Client: This site on the sulfur relay protein DsrC mixes positive charges, hydrophobic side chains and exposed backbone. How does a 93-residue minibinder cover the greasy parts while satisfying the polar ones?

The target is: MQKVIAGYTVDVTQEGYLVNQSQWNKDIASEIAKELGIEDLTPGHWKVIEFLQKDFAETGKIPTIRRVNKVGNIGTQELYALFPEGPLLKATKIGGLSKPVSCV

The starting binder is: SLRNAVKKILKKYGKKFKKFMKEELGYDDEDADKEIKALEGVIYNMAKKKVKNLKPEEFLKEVEKQAEKVFEVYALELADSPEEFEKYRKLMQ

Here is the predicted structure of the unmutated complex.
Amino acid sequence: MQKVIAGYTVDVTQEGYLVNQSQWNKDIASEIAKELGIEDLTPGHWKVIEFLQKDFAETGKIPTIRRVNKVGNIGTQELYALFPEGPLLKATKIGGLSKPVSCV
Amino acid sequence: SLRNAVKKILKKYGKKFKKFMKEELGYDDEDADKEIKALEGVIYNMAKKKVKNLKPEEFLKEVEKQAEKVFEVYALELADSPEEFEKYRKLMQ
């Protein structure tokens, strides 16, 4: 379905995940974050988001929490502090990455 | 106390969750123990926000609810369908 985010027309799933990753930009990310209850994306938030995007570009997969810990050097408590109640779900949505389980 | 409720829930479910982490997610013993310890803190902080207006007898049920939300994240990492998600979620109970 189509949605206007930060003044851009984008294609999203019913859960609001971008279908087309080429449509992503930082303004869209900030607006999605506000919808999820994260008013401002701090450098700590961007560290997580950028790791997810980089790792996805290299592997074709959303990294596991274990991989985020080991490769990204980002602890699980830090993830929950930055992205409450669904750390990787919120971070992948903000980062414009597809969520395979959302197809279910 | 809330801390005791969290420890009780982890004692009840922790062995099954650790088994799931090792067998399905590929964790070794050390990494699984480290992650479960980190999750104890996460569950405590999540439950702390939810129990402010609850009676002490309601703490255990609320902590169990928050722990389930936390454990479900790991089932979501594996599942490709709602059916697979329920299968993995049940392995952790």

Consultant: All structures and binding effects here are computed, so experiments might disagree. Each variant is compared with its parent, the best design so far.

Client: Binder V70, in helix 3, rests against target Y80. Is V70->R predicted to be enhancing, neutral or detrimental for affinity?

Consultant: Strongly detrimental, so the parent stays. The binder has no reliable placement on the target. A long, charged arginine probably fits poorly where a compact hydrophobic group meets an aromatic ring.

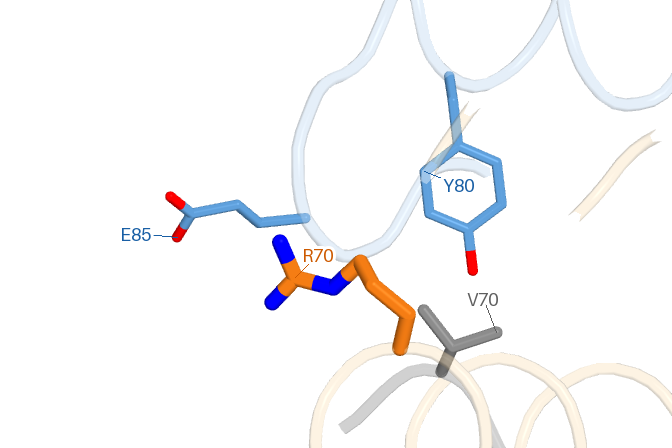
V70->R near target Y80 and E85, with the old side chain gray, the new one orange and target residues blue. Throughout, dashed lines are the polar contacts of just the one model drawn; the text follows the consensus of the predictions, so the two can differ.

Client: Binder A79, in a loop, grazes target V101. True or false: A79->G changes predicted binding very little.

Consultant: False; it deteriorates. Glycine brushes target T64 and S102. Other contacts form, but the salt bridge from binder K50 to target E85 is among those lost. Glycine's flexibility may unsettle the loop.

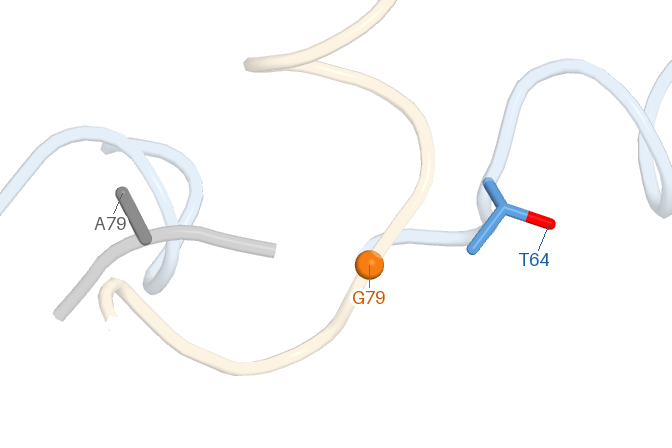
A79->G near target T64, with the old binder laid onto the new pose.

Client: Binder D31, in helix 2, forms salt bridges with target R66 and K70, while loop residue D80 grazes target V104. Would you label D31->E with D80->E a gain, a loss or neutral?

Consultant: A predicted gain, and this becomes the parent. E31 keeps both salt bridges, E80 lightly touches target T64 and V101, and binder L25 gains a backbone hydrogen bond to target R66. Longer acids may reach their partners more comfortably, but neither substitution can take the credit alone.

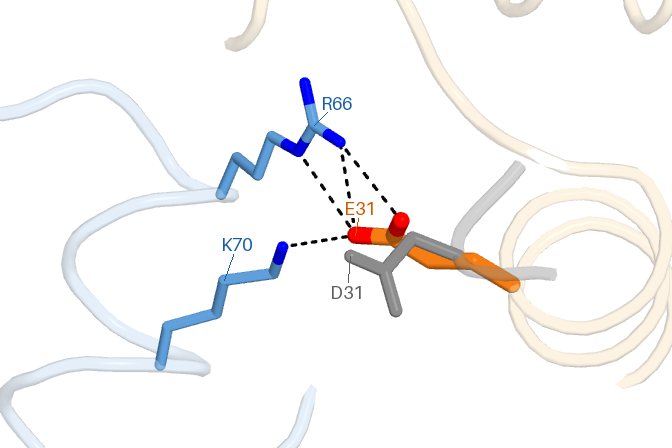
D31->E beside target R66 and K70.

Client: Binder A79 now skims target T64, V101 and S102. My colleague expects A79->T to bind more poorly than the parent. Do you agree?

Consultant: No, it is predicted to bind more strongly, and it is carried forward. Threonine hydrogen-bonds to target S102 through both backbone and side chain. Binder S81 gains a backbone bond to that serine, while binder L76 loses one. The added hydroxyl probably helps anchor the loop.

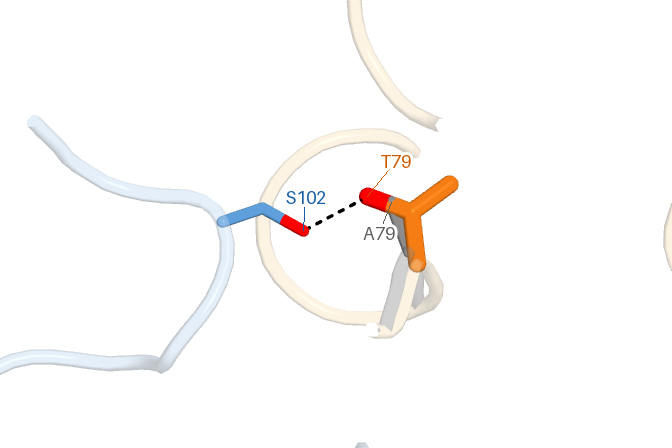
A79->T beside target S102.

Client: Binder L76, in helix 3, nestles against target L89, S102 and C103. How would you classify L76->K?

Consultant: Strongly detrimental to predicted affinity. Of those partners, lysine keeps only C103, and binder P82 loses its packing against target S102. The likely cost is placing a charge where leucine covers a largely nonpolar patch.

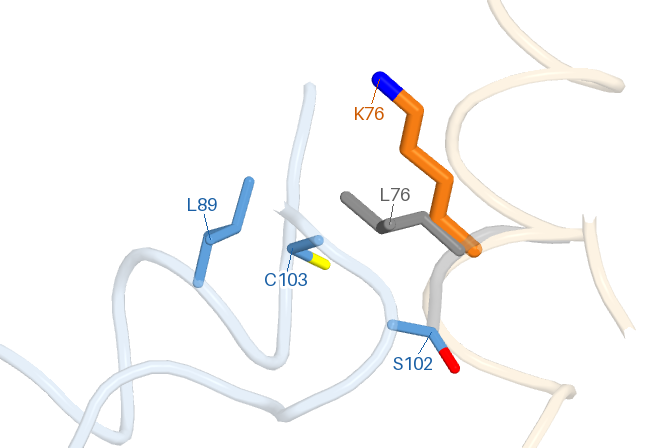
L76->K with target L89, S102 and C103.

Client: Binder Y74, in helix 3, lies against target I65 and T76. True or false: Y74->F makes little difference.

Consultant: False; modelled binding weakens. Phenylalanine keeps both partners and adds target Y80, so the contacts do not explain the loss. Tyrosine's hydroxyl may suit these partly polar surroundings.

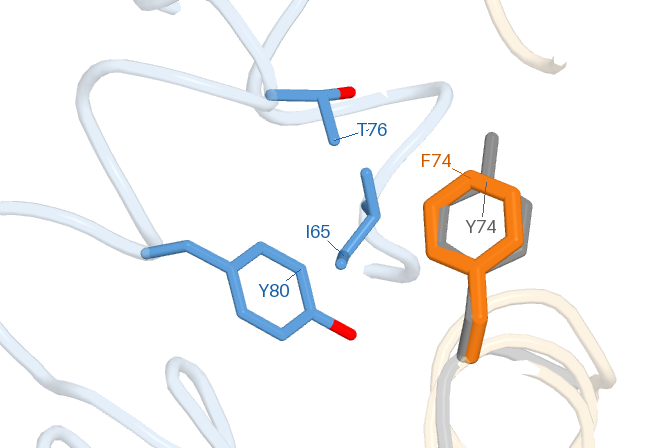
Y74->F among target I65, T76 and Y80.

Client: In helix 3, binder E77 pairs backbone to backbone with target I65, contacts target G86, P87 and L88, and hydrogen-bonds to the backbone of target L88 and L89. Binder L78 leans on target R66. Is E77->K with L78->F a gain, a loss or neutral?

Consultant: A large predicted loss, with no dependable binding arrangement. A carboxylate can accept hydrogen bonds from backbone amides and lysine's amine cannot, which is a plausible cause. The bulkier phenylalanine could also contribute.

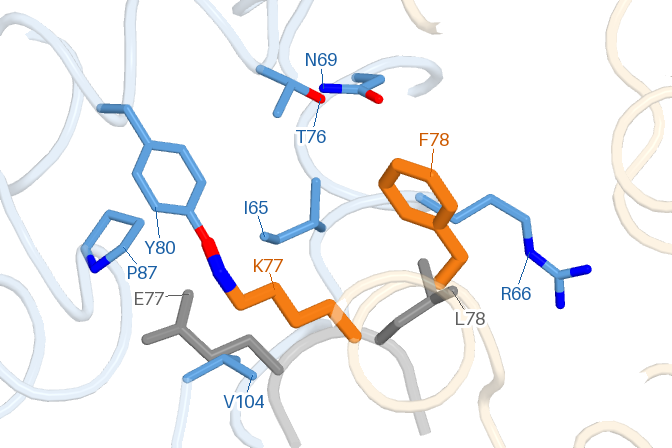
E77->K and L78->F with target I65, R66, N69, T76, Y80, P87 and V104.

Client: Binder L25, in helix 1, makes a backbone hydrogen bond to target R66, and M46, in helix 2, just reaches target E85. Is my colleague right to expect poorer binding from L25->E with M46->H?

Consultant: No, predicted binding is comparable, and the parent stays. E25 keeps the backbone bond, which needs no particular side chain. H46 meets target Y80 and E85 and hydrogen-bonds to the latter's backbone. These additions may only repay the cost of taking polar groups out of water.

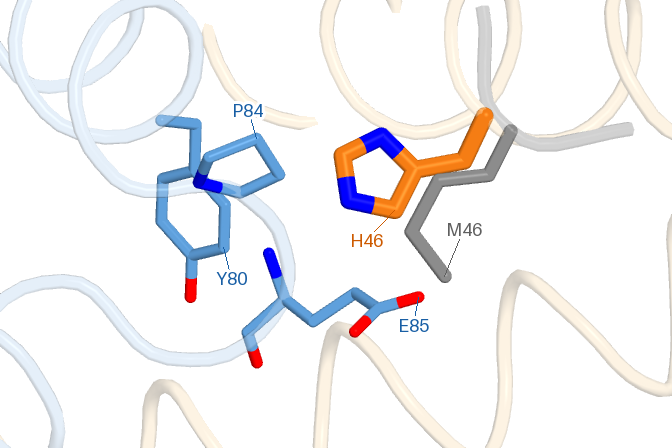
M46->H near target Y80, P84 and E85.

Client: Binder F71, in helix 3, has no steady target contact, while L76 covers target L89, S102 and C103. How do you classify F71->L with L76->K?

Consultant: Detrimental, by prediction. L71 also lacks a steady partner, lysine holds only target C103, and binder L78 and P82 lose their packing on the target. Given its effect alone, lysine is probably responsible. The contacts do not explain why this pair suffers less.

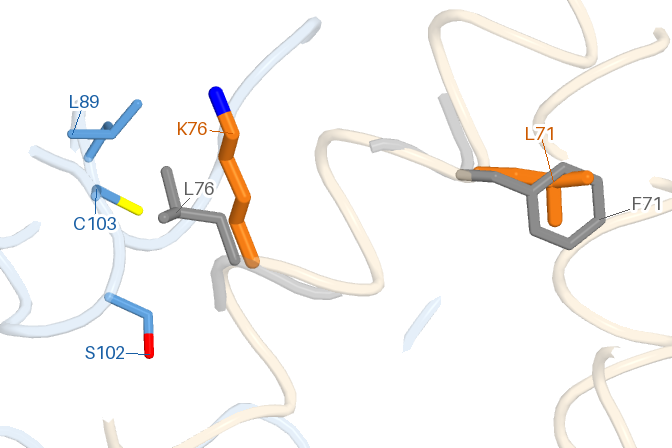
L76->K and F71->L with target L89, S102 and C103.

Client: Take that same leucine against target L89, S102 and C103. True or false: L76->P leaves binding much as it is.

Consultant: False; computed binding deteriorates sharply. Proline makes no lasting target contact, the binder shifts, and the backbone pairing of binder E77 with target I65 disappears. Proline lacks an amide hydrogen and probably distorts this end of helix 3.

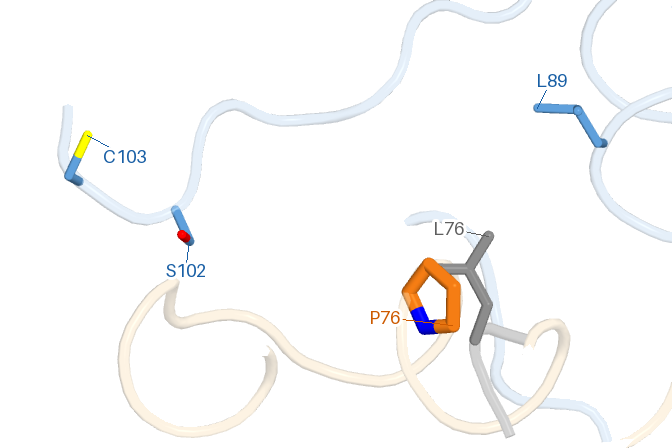
L76->P with target L89, S102 and C103.

Client: Binder P82, in helix 4, sits against target S102. Gain, loss or neutral for P82->S?

Consultant: A predicted loss. Serine hardly touches target S102, and binder S81 loses its backbone bond there, although binder L76 gains one in place of packing. Proline's rigid ring may both supply contact and hold the preceding loop in shape.

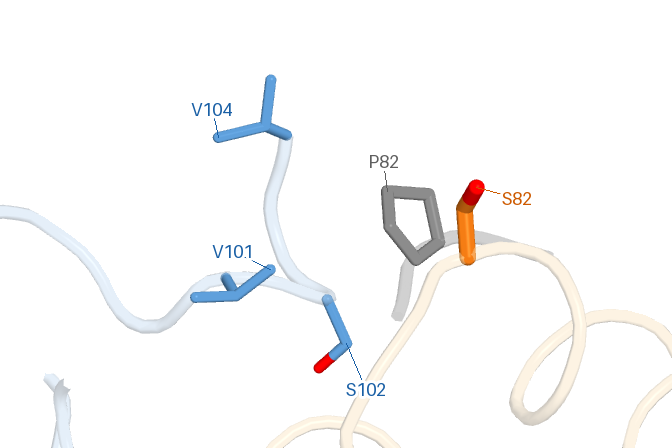
P82->S near target V101, S102 and V104.

Client: Binder E35, in helix 2, hydrogen-bonds to target T76, and binder E80 skims target T64, V101 and S102. My colleague thinks E35->Q with E80->G weakens binding. What is your opinion?

Consultant: The prediction agrees with your colleague. Q35 bonds to both target N69 and T76, and G80 keeps the same light contacts, so no lost contact accounts for it. Removing two negative charges near a basic surface, or loosening the loop, might be responsible.

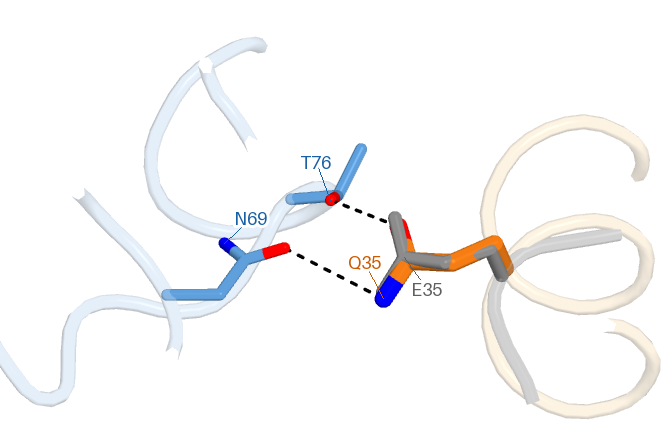
E35->Q beside target N69 and T76.

Client: How would you classify E80->K alone, replacing the binder glutamate that skims target T64, V101 and S102?

Consultant: Neutral for predicted affinity, so the parent stays. Lysine brushes the same residues, which suggests that the sign of the charge matters little at this peripheral position.

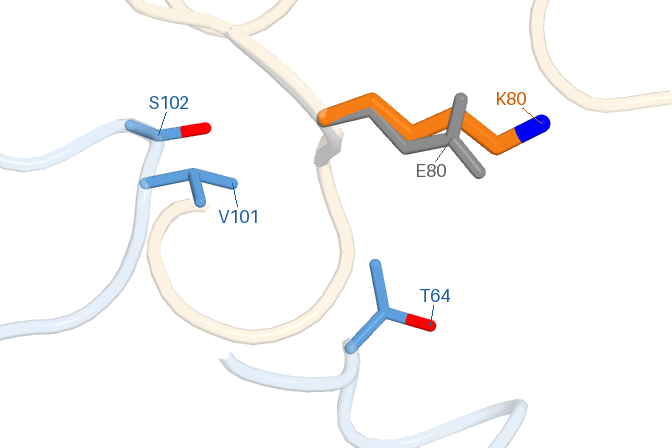
E80->K near target T64, V101 and S102.

Client: Return to binder Y74, lying against target I65 and T76. True or false: Y74->N has little effect.

Consultant: False; predicted binding falls greatly. Asparagine makes backbone and side-chain hydrogen bonds to target Y80 but gives up the ring's packing. Since phenylalanine costs less, aromatic bulk seems to provide much of tyrosine's value.

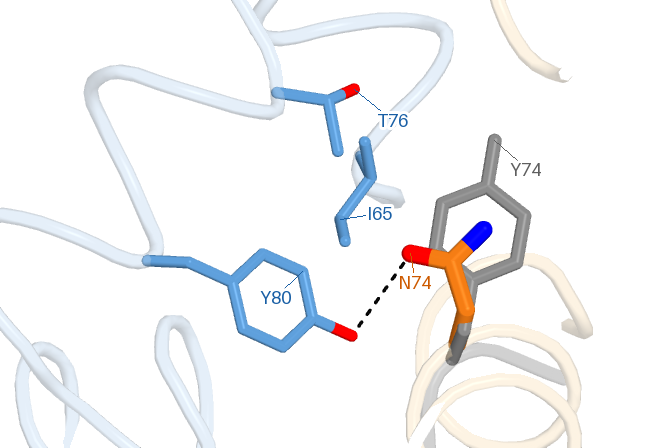
Y74->N among target I65, T76 and Y80.

Client: Binder K7, in helix 1, has no consistent target contact, and L76 meets target L89, S102 and C103. Which label fits K7->M with L76->K?

Consultant: A loss in modelled binding. M7 finds no steady partner either, and K76 again retains only target C103. Lost leucine packing is the likely cause. The drop is smaller than with L76->K alone, for no reason the contacts reveal.

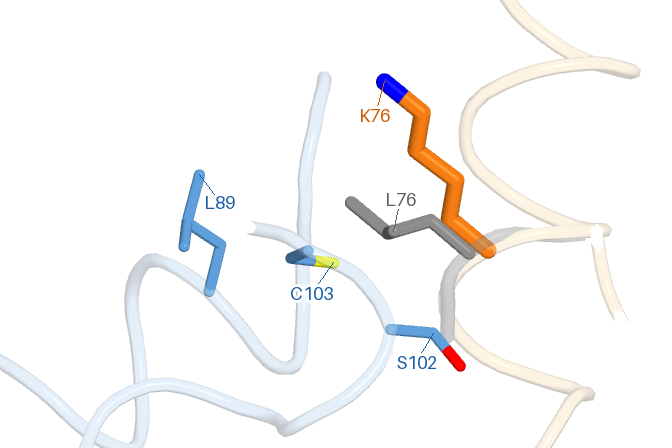
L76->K in the paired variant, with target L89, S102 and C103.

Client: With binder L76 on that same patch and binder E80 skimming target T64, V101 and S102, my colleague expects L76->D with E80->Y to bind more poorly. Is that so?

Consultant: Yes, far more poorly in the prediction. D76 hydrogen-bonds to target S102 and the backbone of C103 but leaves target L89. Y80 settles against target K61 and T64, while binder T79 and S81 lose bonds to target S102. Aspartate may sacrifice hydrophobic cover and compete with the loop, though tyrosine's share cannot be separated.

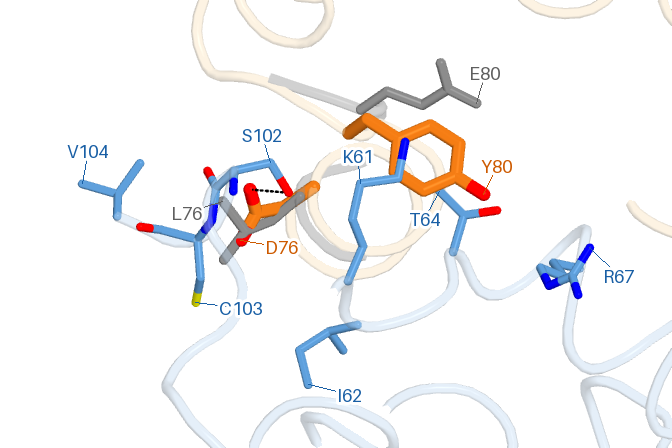
L76->D and E80->Y with target residues including K61, T64, S102 and C103.

Client: Is L76->M, again replacing the binder leucine on target L89, S102 and C103, enhancing, neutral or detrimental?

Consultant: Detrimental to computed affinity. Methionine keeps only target C103. Hydrophobicity alone appears insufficient, and leucine's branched shape probably fits better.

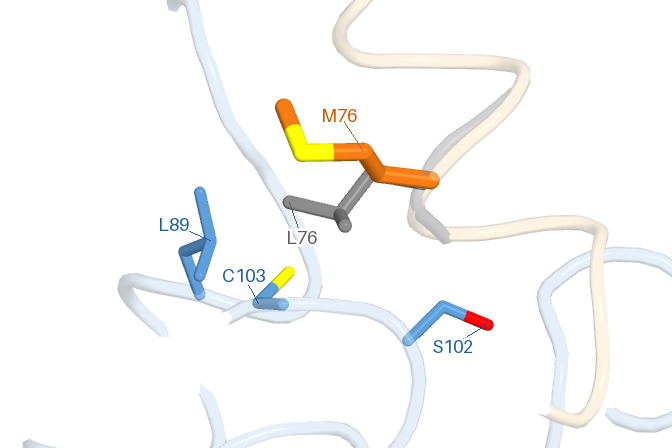
L76->M with target L89, S102 and C103.

Client: Which design comes out best overall?

Consultant: The one carrying D31->E, A79->T and D80->E. It is predicted to bind far better than the start, with a confidently modelled interface.

Its sequence is: SLRNAVKKILKKYGKKFKKFMKEELGYDDEEADKEIKALEGVIYNMAKKKVKNLKPEEFLKEVEKQAEKVFEVYALELTESPEEFEKYRKLMQ

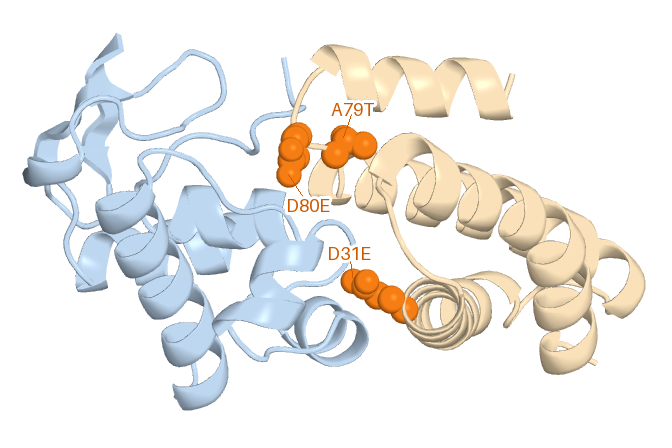
The final complex, with the target pale blue, the binder pale orange and side chains that differ from the start as orange spheres.

Client: What does this target want from a binder?

Consultant: The predictions favor an interface centered on helix 3. It uses tyrosine at binder position 74 against target I65 and T76, and leucine at 76 against target L89, S102 and C103. Glutamate at 77 bonds to the target backbone and leucine at 78 meets target R66, though these two are only tested together.

Beyond that helix, they favor threonine at 79 for hydrogen bonding and proline at 82 for packing, both at target S102. In helix 2, the best design has glutamate at 31 facing target R66 and K70, and at 35 facing target T76, although their individual contributions remain uncertain. Binder position 80 accepts either charge, and 25 and 46 tolerate the paired polar substitutions.

The predictions argue against arginine at 70, losing the ring at 74, charge, proline or even methionine at 76, and extra flexibility at 79 or 82. Added hydrogen bonds appear to help when they complement the hydrophobic packing, and they do not make up for losing it.